The target is the nicotinamide-nucleotide amidohydrolase PncC from Alphaproteobacteria.

Target sequence: MFPNKIKNKAKIVFKLCLKKKIKLAFAESCTGGLLSSLITSFPNSSKIFTCGYVTYSNLSKEKMLGISKKKLKKYGAVSEEIAKLMAYSAAIKGNANIGVGITGIAGPGGATKTKKVGEVYIALSVFKNKKFIQNYLSNLPPNKGTREGIRLSSVDCALDCLLNICKSKVI

Starting nanobody, numbered sequentially along the chain: QVQLQESGGGLVQAGGSLRLSCAASGSIDTDSTMGWYRQAPGKQREFVAISGNKNNLRAGSVKGRFTISRDNAKNTVYLQMNSLEPEDTAVYYCNVGDDDDTYWGQGTQVTVSA

The predicted pose of the binder on its target:
């Protein structure tokens, strides 16, 4: 299950989104739906959460999120570019104010020549009045933790990003 | 009340670097965001970067060229700007935000000549 620290952070995100009438949509790869599961654990979560996509394969990113095979080949699935496209597509398809895209390597395998275990990219696409405003980018700090640790740290980082956006005037 | 003092602006040639600093006086919550916005002549103020307690966010438009950092002991946020282009010319504003309140500095001018 989730550590209390992460649950409490998610509750704050939930309350802020409810207060500000912000709707969320997620596209998750390495986190496997953990962020969606956490946000939906609160009663009335349907008021602030529209959908979650678990796009664990390149084919699913293409079919479900419309991310072209050419871009997946060019940037690799674990990249800022693909995280941005995941976030954008989740928000559009989910009709949300904020889309979150998470892609990375939770391990213990999956590293490549250029991408290491623990490398996770997080993007947020923000919409206001149904118009795209901007992408926001973050990444998981370097981490040699376990698979579970990297997945939980990715959820924690995404929550911090949401808090930063919700606490600021950008939305 | 929180008062913000920006510094580090100036004139620089394209390709150059600048480091902006913003020191906050007064009490700020450890969970407050500190960040940077900019406003070019004739344009709306736009987001550049925010540093939260544990994580940073940056605008996609400044990808890789700008790095935000924060020194909580000094209540100071920094913006390292590299590979500057004339399009980066703007007044850069420091911002501290919480749930309902936002504090702005007076701004520091950054001018990037061709």
């Amino acid at each position: 299950m989730f550590p209390n620290k992460i649950k409490n952070k998610a509750k704050i995100v939930f309350k802020l989104c409810l207060k500000k009438k912000i709707k969320l949509a997620f596209a998750e790869s390495c986190t496997g739906g953990l962020l969606s599961s956490l946000i939906t654990s609160f009663p009335n979560s349907s008021k602030i959460f529209t959908c979650g996509y678990v796009t664990y394969s390149n084919l699913s990113k293409e079919k479900m999120l419309g991310i072209s095979k050419k871009k997946l080949k060019k940037y690799g699935a674990v990249s800022e570019e693909i995280a941005k496209l995941m976030a954008y597509s989740a928000a559009i398809k989910g009709n949300a104010n904020i889309g979150v895209g998470i892609t990375g390597i939770a391990g213990p395998g999956g590293a490549t020549k250029t991408k290491k275990v623990g490398e996770v990219y997080i993007a947020l696409s923000v919409f206001k009045n149904k118009k795209f405003i901007q992408n926001y980018l973050s990444n998981l700090p370097p981490n040699k933790g376990t698979r579970e640790g990297i997945r939980l740290s990715s959820v924690d980082c995404a929550l911090d990003c949401l808090l930063n956006i919700c606490k600021s005037k950008v939305i | 009340q929180v008062q913000l003092q920006e510094s580090g602006g100036g004139l620089v040639q394209a390709g150059g670097s600048l480091r902006l600093s913003c020191a906050a006086s007064g009490s700020i919550d450890t969970d407050s965001t500190m960040g940077w916005y900019r406003q070019a002549p004739g344009k709306q103020r736009e987001f550049v970067a925010i540093s939260g307690n544990k994580n940073n966010l940056r605008a996609g438009s400044v990808k890789g060229r700008f790095t935000i950092s924060r020194d909580n002991a000094k209540n100071t946020v920094y913006l390292q700007m590299n590979s500057l282009e004339p399009e980066d010319t703007a007044v850069y504003y420091c911002n501290v935000g919480d749930d309902d309140d936002t504090y702005w500095g007076q701004g520091t001018q950054v001018t990037v000549s061709a």

Every structure here, and every gain, loss or lack of change, is computed rather than measured.

Q: The binder's L57, in CDR2, rests against the target's Y136, C161 and I165. What does swapping L to W's smaller aromatic relative, Y, at position 57 do?

A: Predicted affinity is much higher, and this mutant becomes the running best. The binder shifts, and Y57 lies against the target's I122, L124, Y136, L137, S138 and C161, hydrogen bonding to the backbone of C157. Tyrosine probably suits this pocket between strands and helix because its ring fills greasy space while its hydroxyl finds a polar partner. The shift may also contribute: the binder's T33 and Y37 gain hydrogen bonds to the target's N164, though its N55 loses one to D160.

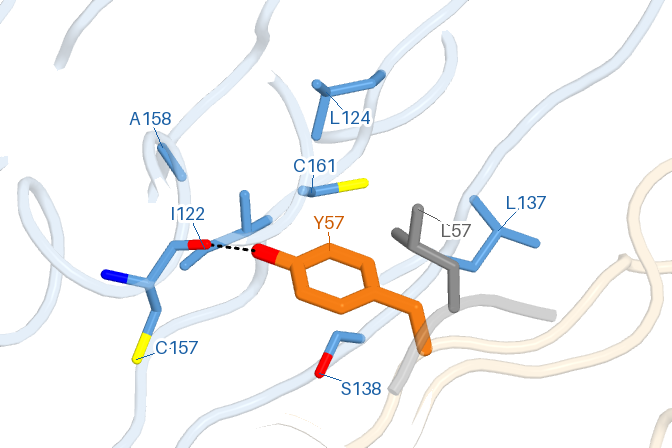
L to Y at position 57 near the target's I122, L124, C157 and C161, with the old side chain gray, the new one orange and target residues blue. These views use one predicted model apiece and draw its polar contacts as dashes; the text goes by what most predictions agree on, which may be fewer bonds.

Q: In CDR1, the binder's T33 touches the target's D160 and hydrogen bonds to N164. How does T to H at position 33 fare?

A: The swap is predicted to be very damaging. H33 contacts the target's L163 and N164 without the hydrogen bond. The binder's Y37 also loses its bond to N164, and its D98 and D99 lose backbone bonds to K167. The bulkier ring seems to disrupt this network, and new salt bridges from CDR3 do not compensate.

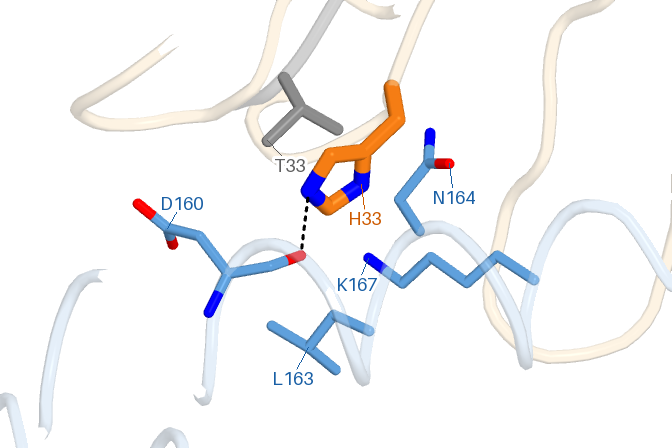
T to H at position 33, with the target's D160, L163, N164 and K167.

Q: The binder's R58, in CDR2, forms a salt bridge with the target's E80 and pairs backbone to backbone with L137. What follows from R to Y at position 58?

A: Predicted affinity is far lower. Y58 keeps the backbone pairing, but the salt bridge goes, the binder moves, and its T33 and Y37 lose their bonds to the target's N164. The positive charge may help hold the whole binder in position.

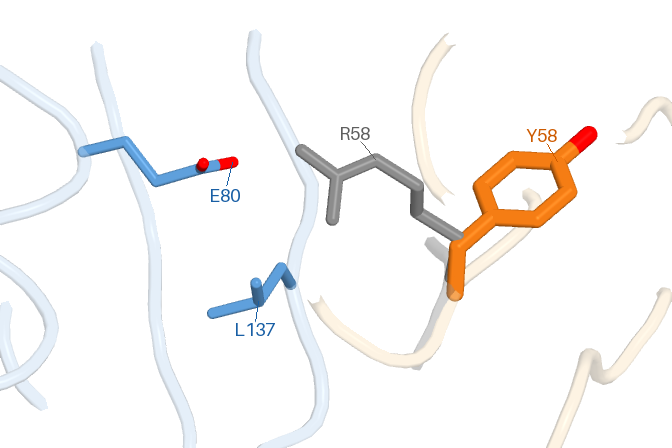
R to Y at position 58, beside the target's E80 and L137.

Q: The binder's T102, in CDR3, leans on the target's K167. What is the effect of T to Q at position 102?

A: This mutant has much lower predicted affinity. Yet Q102 touches the target's K167 and S168 and hydrogen bonds to the backbone of both. The contacts do not explain the loss, a reminder that added hydrogen bonds need not improve a design.

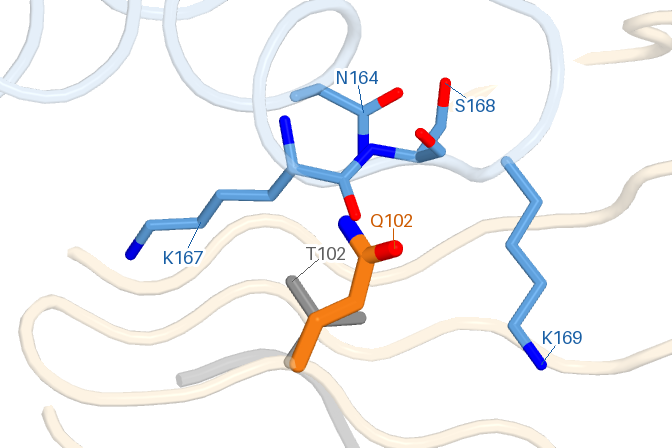
T to Q at position 102, with the target's N164, K167, S168 and K169.

Q: Consider again the binder's R58, with its salt bridge to the target's E80 and backbone bond to L137. What about R to A at position 58?

A: Heavy damage is predicted, and no reliable binding arrangement emerges, so new contacts cannot be read. Alanine has neither charge nor reach, which fits the idea that the link to E80 matters.

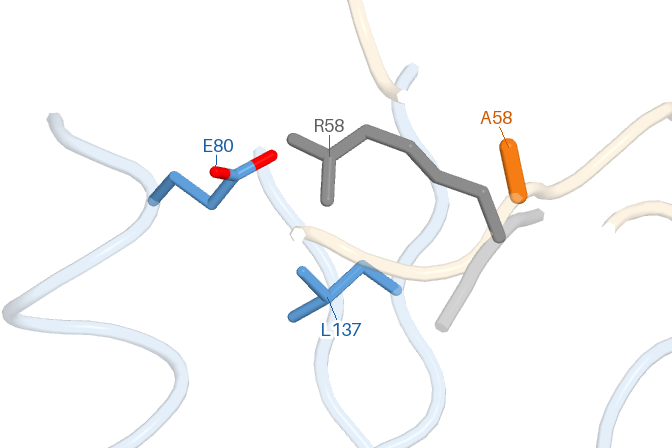
R to A at position 58, near the target's E80 and L137.

Q: The binder's N53, in CDR2, only grazes the target's D160. How does N to Y at position 53 compare with the running best?

A: Its predicted affinity is far lower. Y53 reaches the target's K5 and makes a backbone hydrogen bond to D160, neither of which accounts for the drop. Possibly the asparagine supports the shape of its own loop.

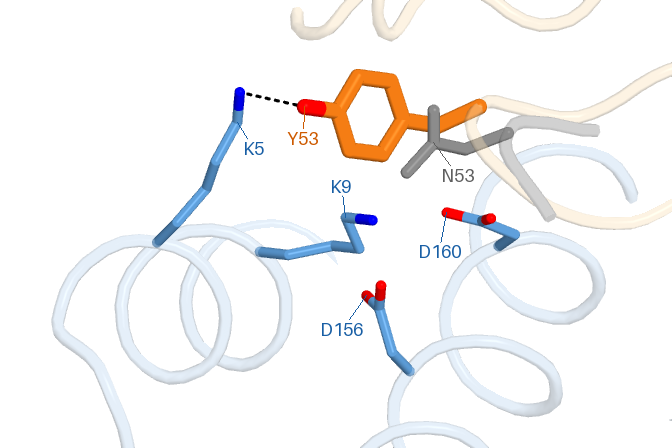
N to Y at position 53, with the target's K5, K9, D156 and D160.

Q: Serine is small but polar. What happens with R to S at position 58, where the binder's arginine engages the target's E80 and L137?

A: This too is predicted to be severely damaging, and the complex cannot be modelled with confidence. Aromatic, tiny and polar replacements all lack arginine's long, positive side chain, the likeliest common cause.

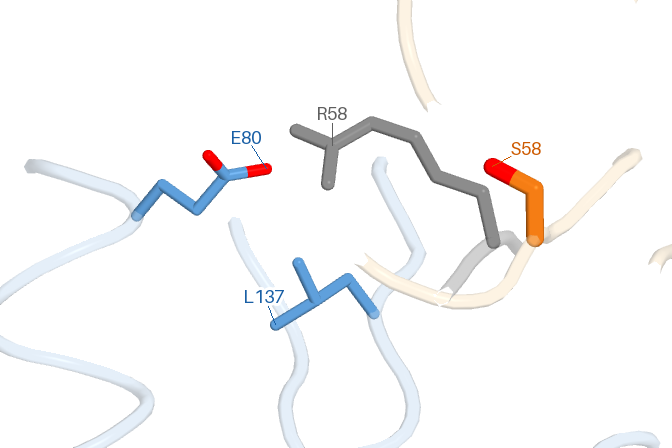
R to S at position 58, alongside the target's E80 and L137.

Q: The binder's Y57 fills the pocket around the target's I122, L124, Y136 and C161 and bonds to the C157 backbone. What does Y to N at position 57 do?

A: Predicted affinity falls steeply, with no dependable placement of the binder. Asparagine can hydrogen bond but is probably too short and polar for this pocket. Leucine is greasy but lacks a hydroxyl, so tyrosine's combination appears to be what counts.

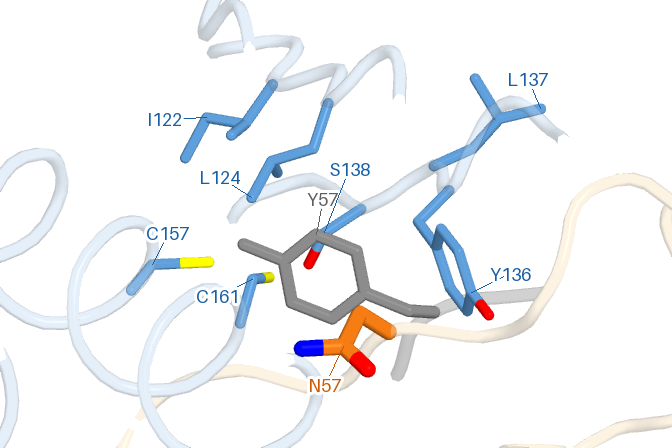
Y to N at position 57, among the target's I122, L124, Y136, C157 and C161.

Q: The binder's A59, in CDR2, makes only glancing contact with the target's Q134 and N135. What comes of A to Y at position 59?

A: The mutant is predicted to bind much more weakly, and its position on the target is uncertain. One possibility is that a large ring crowds the strand that neighbouring R58 pairs with. Light contact need not mean spare room.

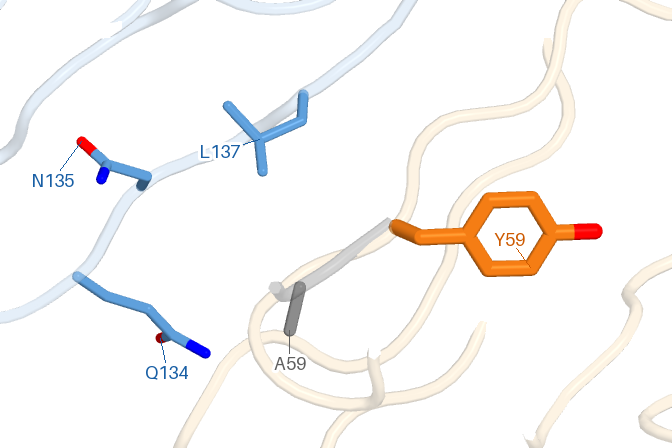
A to Y at position 59, overlaid on the earlier design's pose, with the target's Q134, N135 and L137.

Q: In CDR2, the binder's N55 hydrogen bonds to the target's S138 and touches C157. How does N to D at position 55 turn out?

A: The swap is predicted to be highly damaging and yields no trustworthy complex. Aspartate keeps the shape but cannot donate a hydrogen bond as the amide does, and its charge may be unwelcome near the target's D160.

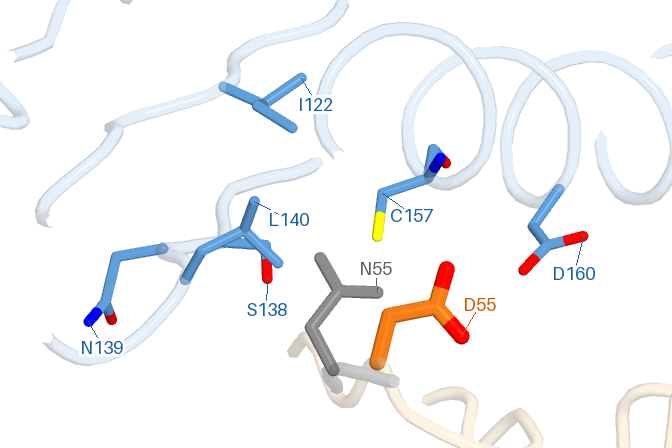
N to D at position 55, overlaid on the earlier design's pose, with the target's S138, L140, C157 and D160.

Q: Leucine is similar in size but nonpolar. What does N to L at position 55 do to the binder's contact with the target's S138 and C157?

A: Again predicted affinity is far lower, and the binding geometry is unresolved. With no charge introduced, the loss suggests that the amide itself is needed, perhaps for its bond to S138.

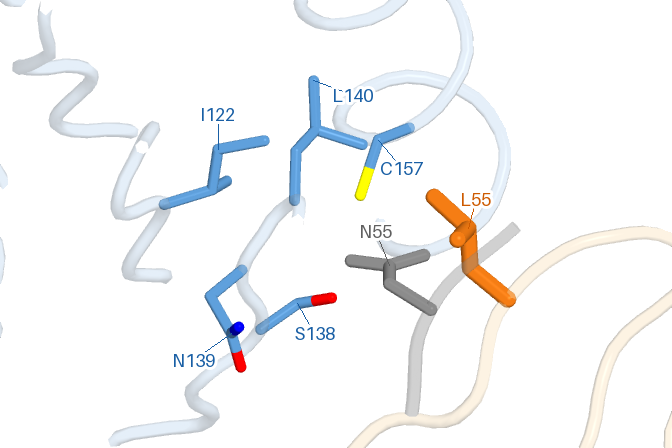
N to L at position 55, near the target's S138, L140 and C157.

Q: The binder's D100, in CDR3, just brushes the target's K167. What is the result of D to Y at position 100?

A: It is predicted to be advantageous, and the mutant takes over as the running best. Y100 settles against the target's I12, K15 and L16. A lightly engaged acid gives way to a ring that can cover nonpolar surface, which plausibly explains the gain.

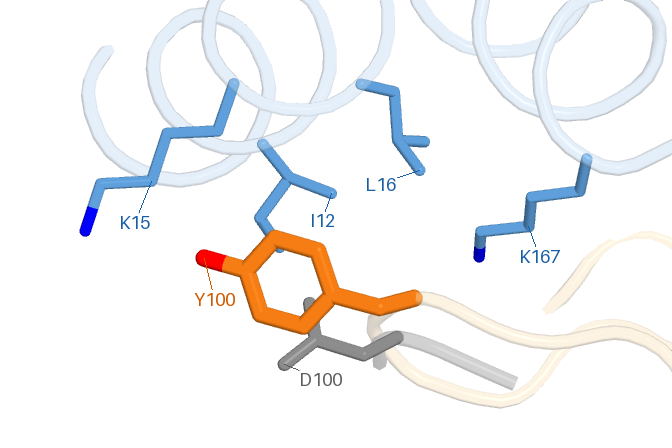
D to Y at position 100, with the target's I12, K15, L16 and K167.

Q: The binder's K54, in CDR2, forms a salt bridge with the target's D156 and touches C157. How does K to R at position 54 fare?

A: The swap is predicted to be tolerated, with about the same affinity, and is not carried forward. R54 keeps those contacts and adds a hydrogen bond to the target's S153, while the binder's N55 loses touch with L140. The extra bond appears to bring little net benefit.

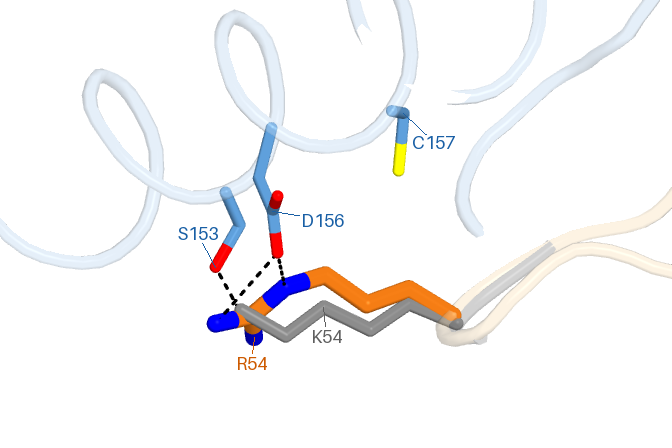
K to R at position 54, beside the target's S153, D156 and C157.

Q: The binder's G97, in CDR3, hardly meets the target's K167. What does G to V at position 97 do?

A: Predicted affinity is higher, making this the running best. V97 nestles against the target's L163, N164 and K167, probably filling space that glycine leaves empty and perhaps stiffening the loop. The gain comes even though the binder's Y100 slips off the target's K15 and L16, and its R45 comes close to the like-charged K169.

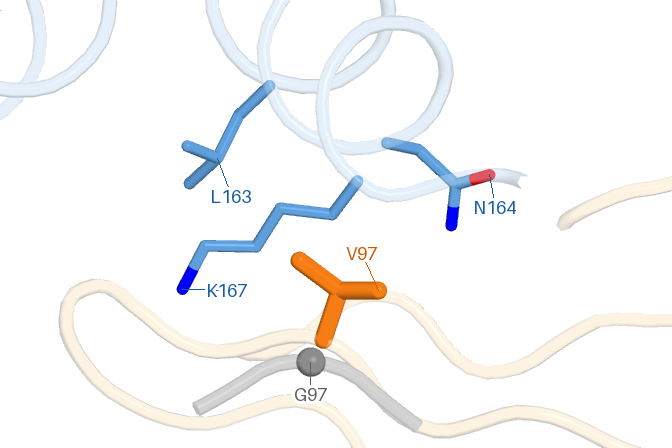
G to V at position 97, with the target's L163, N164 and K167.

Q: The binder's N55 now touches the target's L140 and C157 and still bonds to S138. What about N to I at position 55?

A: This mutant's predicted affinity is lower. I55 contacts the target's S138, N139, L140 and C157, but the hydrogen bond is gone. Together with aspartate and leucine, it points to a need for a neutral amide that extra packing cannot replace.

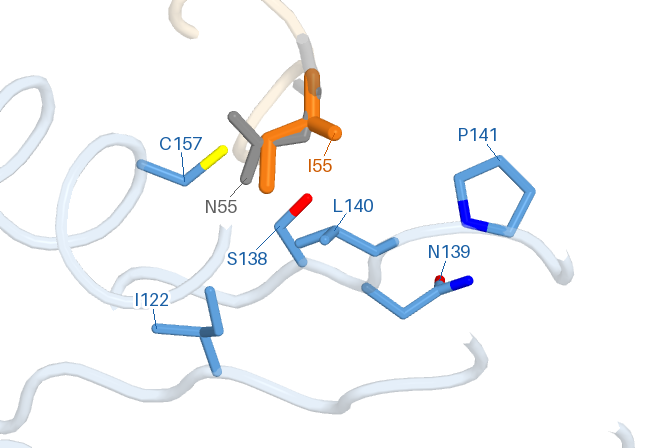
N to I at position 55, among the target's S138, N139, L140 and C157.

Q: The binder's K54 lies against the target's S153 and C157 and pairs with D156. What happens with K to N at position 54?

A: Predicted affinity is essentially unchanged, and the running best stays. N54 only skims the target's D156 and C157, with no salt bridge. Since both arginine and asparagine are tolerated, this charge pair seems to contribute little.

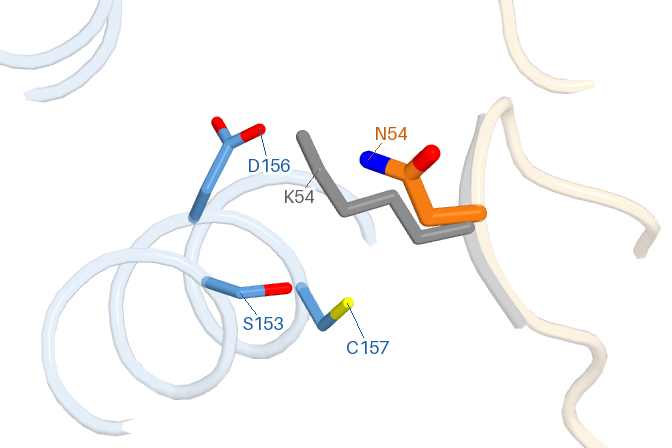
K to N at position 54, near the target's S153, D156 and C157.

The best design overall carries L to Y at position 57, D to Y at position 100 and G to V at position 97. Its interface is modelled with confidence, and its predicted affinity is far higher than the start's.

Final sequence: QVQLQESGGGLVQAGGSLRLSCAASGSIDTDSTMGWYRQAPGKQREFVAISGNKNNYRAGSVKGRFTISRDNAKNTVYLQMNSLEPEDTAVYYCNVVDDYDTYWGQGTQVTVSA

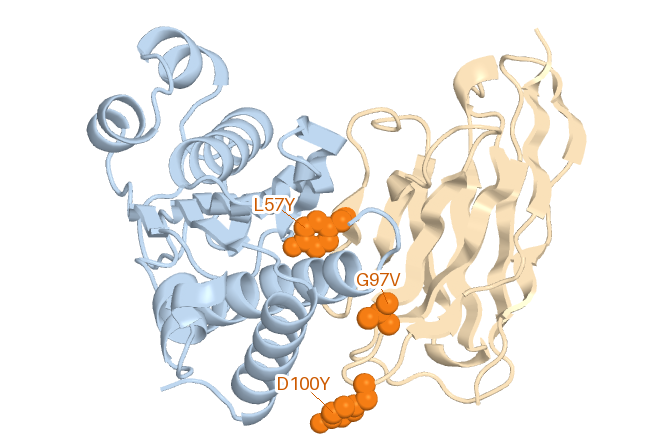
The whole final complex, with the target pale blue, the binder pale orange and side chains that differ from the start as orange spheres.

The predictions favor a binder anchored through CDR2: tyrosine at 57 for the pocket lined by the target's I122, L124 and C161, arginine at 58 to reach its E80, and asparagine at 55 for its S138. Along the target's helices, they favor threonine at binder position 33 for N164, a compact nonpolar side chain at 97 against L163, and an aromatic ring at 100 near I12. Position 54 accepts lysine, arginine or asparagine.

They argue against removing the binder's positive charge at 58, putting a short polar residue at 57, or placing an acidic or greasy one at 55. Larger side chains at 33, 53, 59 and 102 are also disfavored in the swaps tried, even where they add contacts.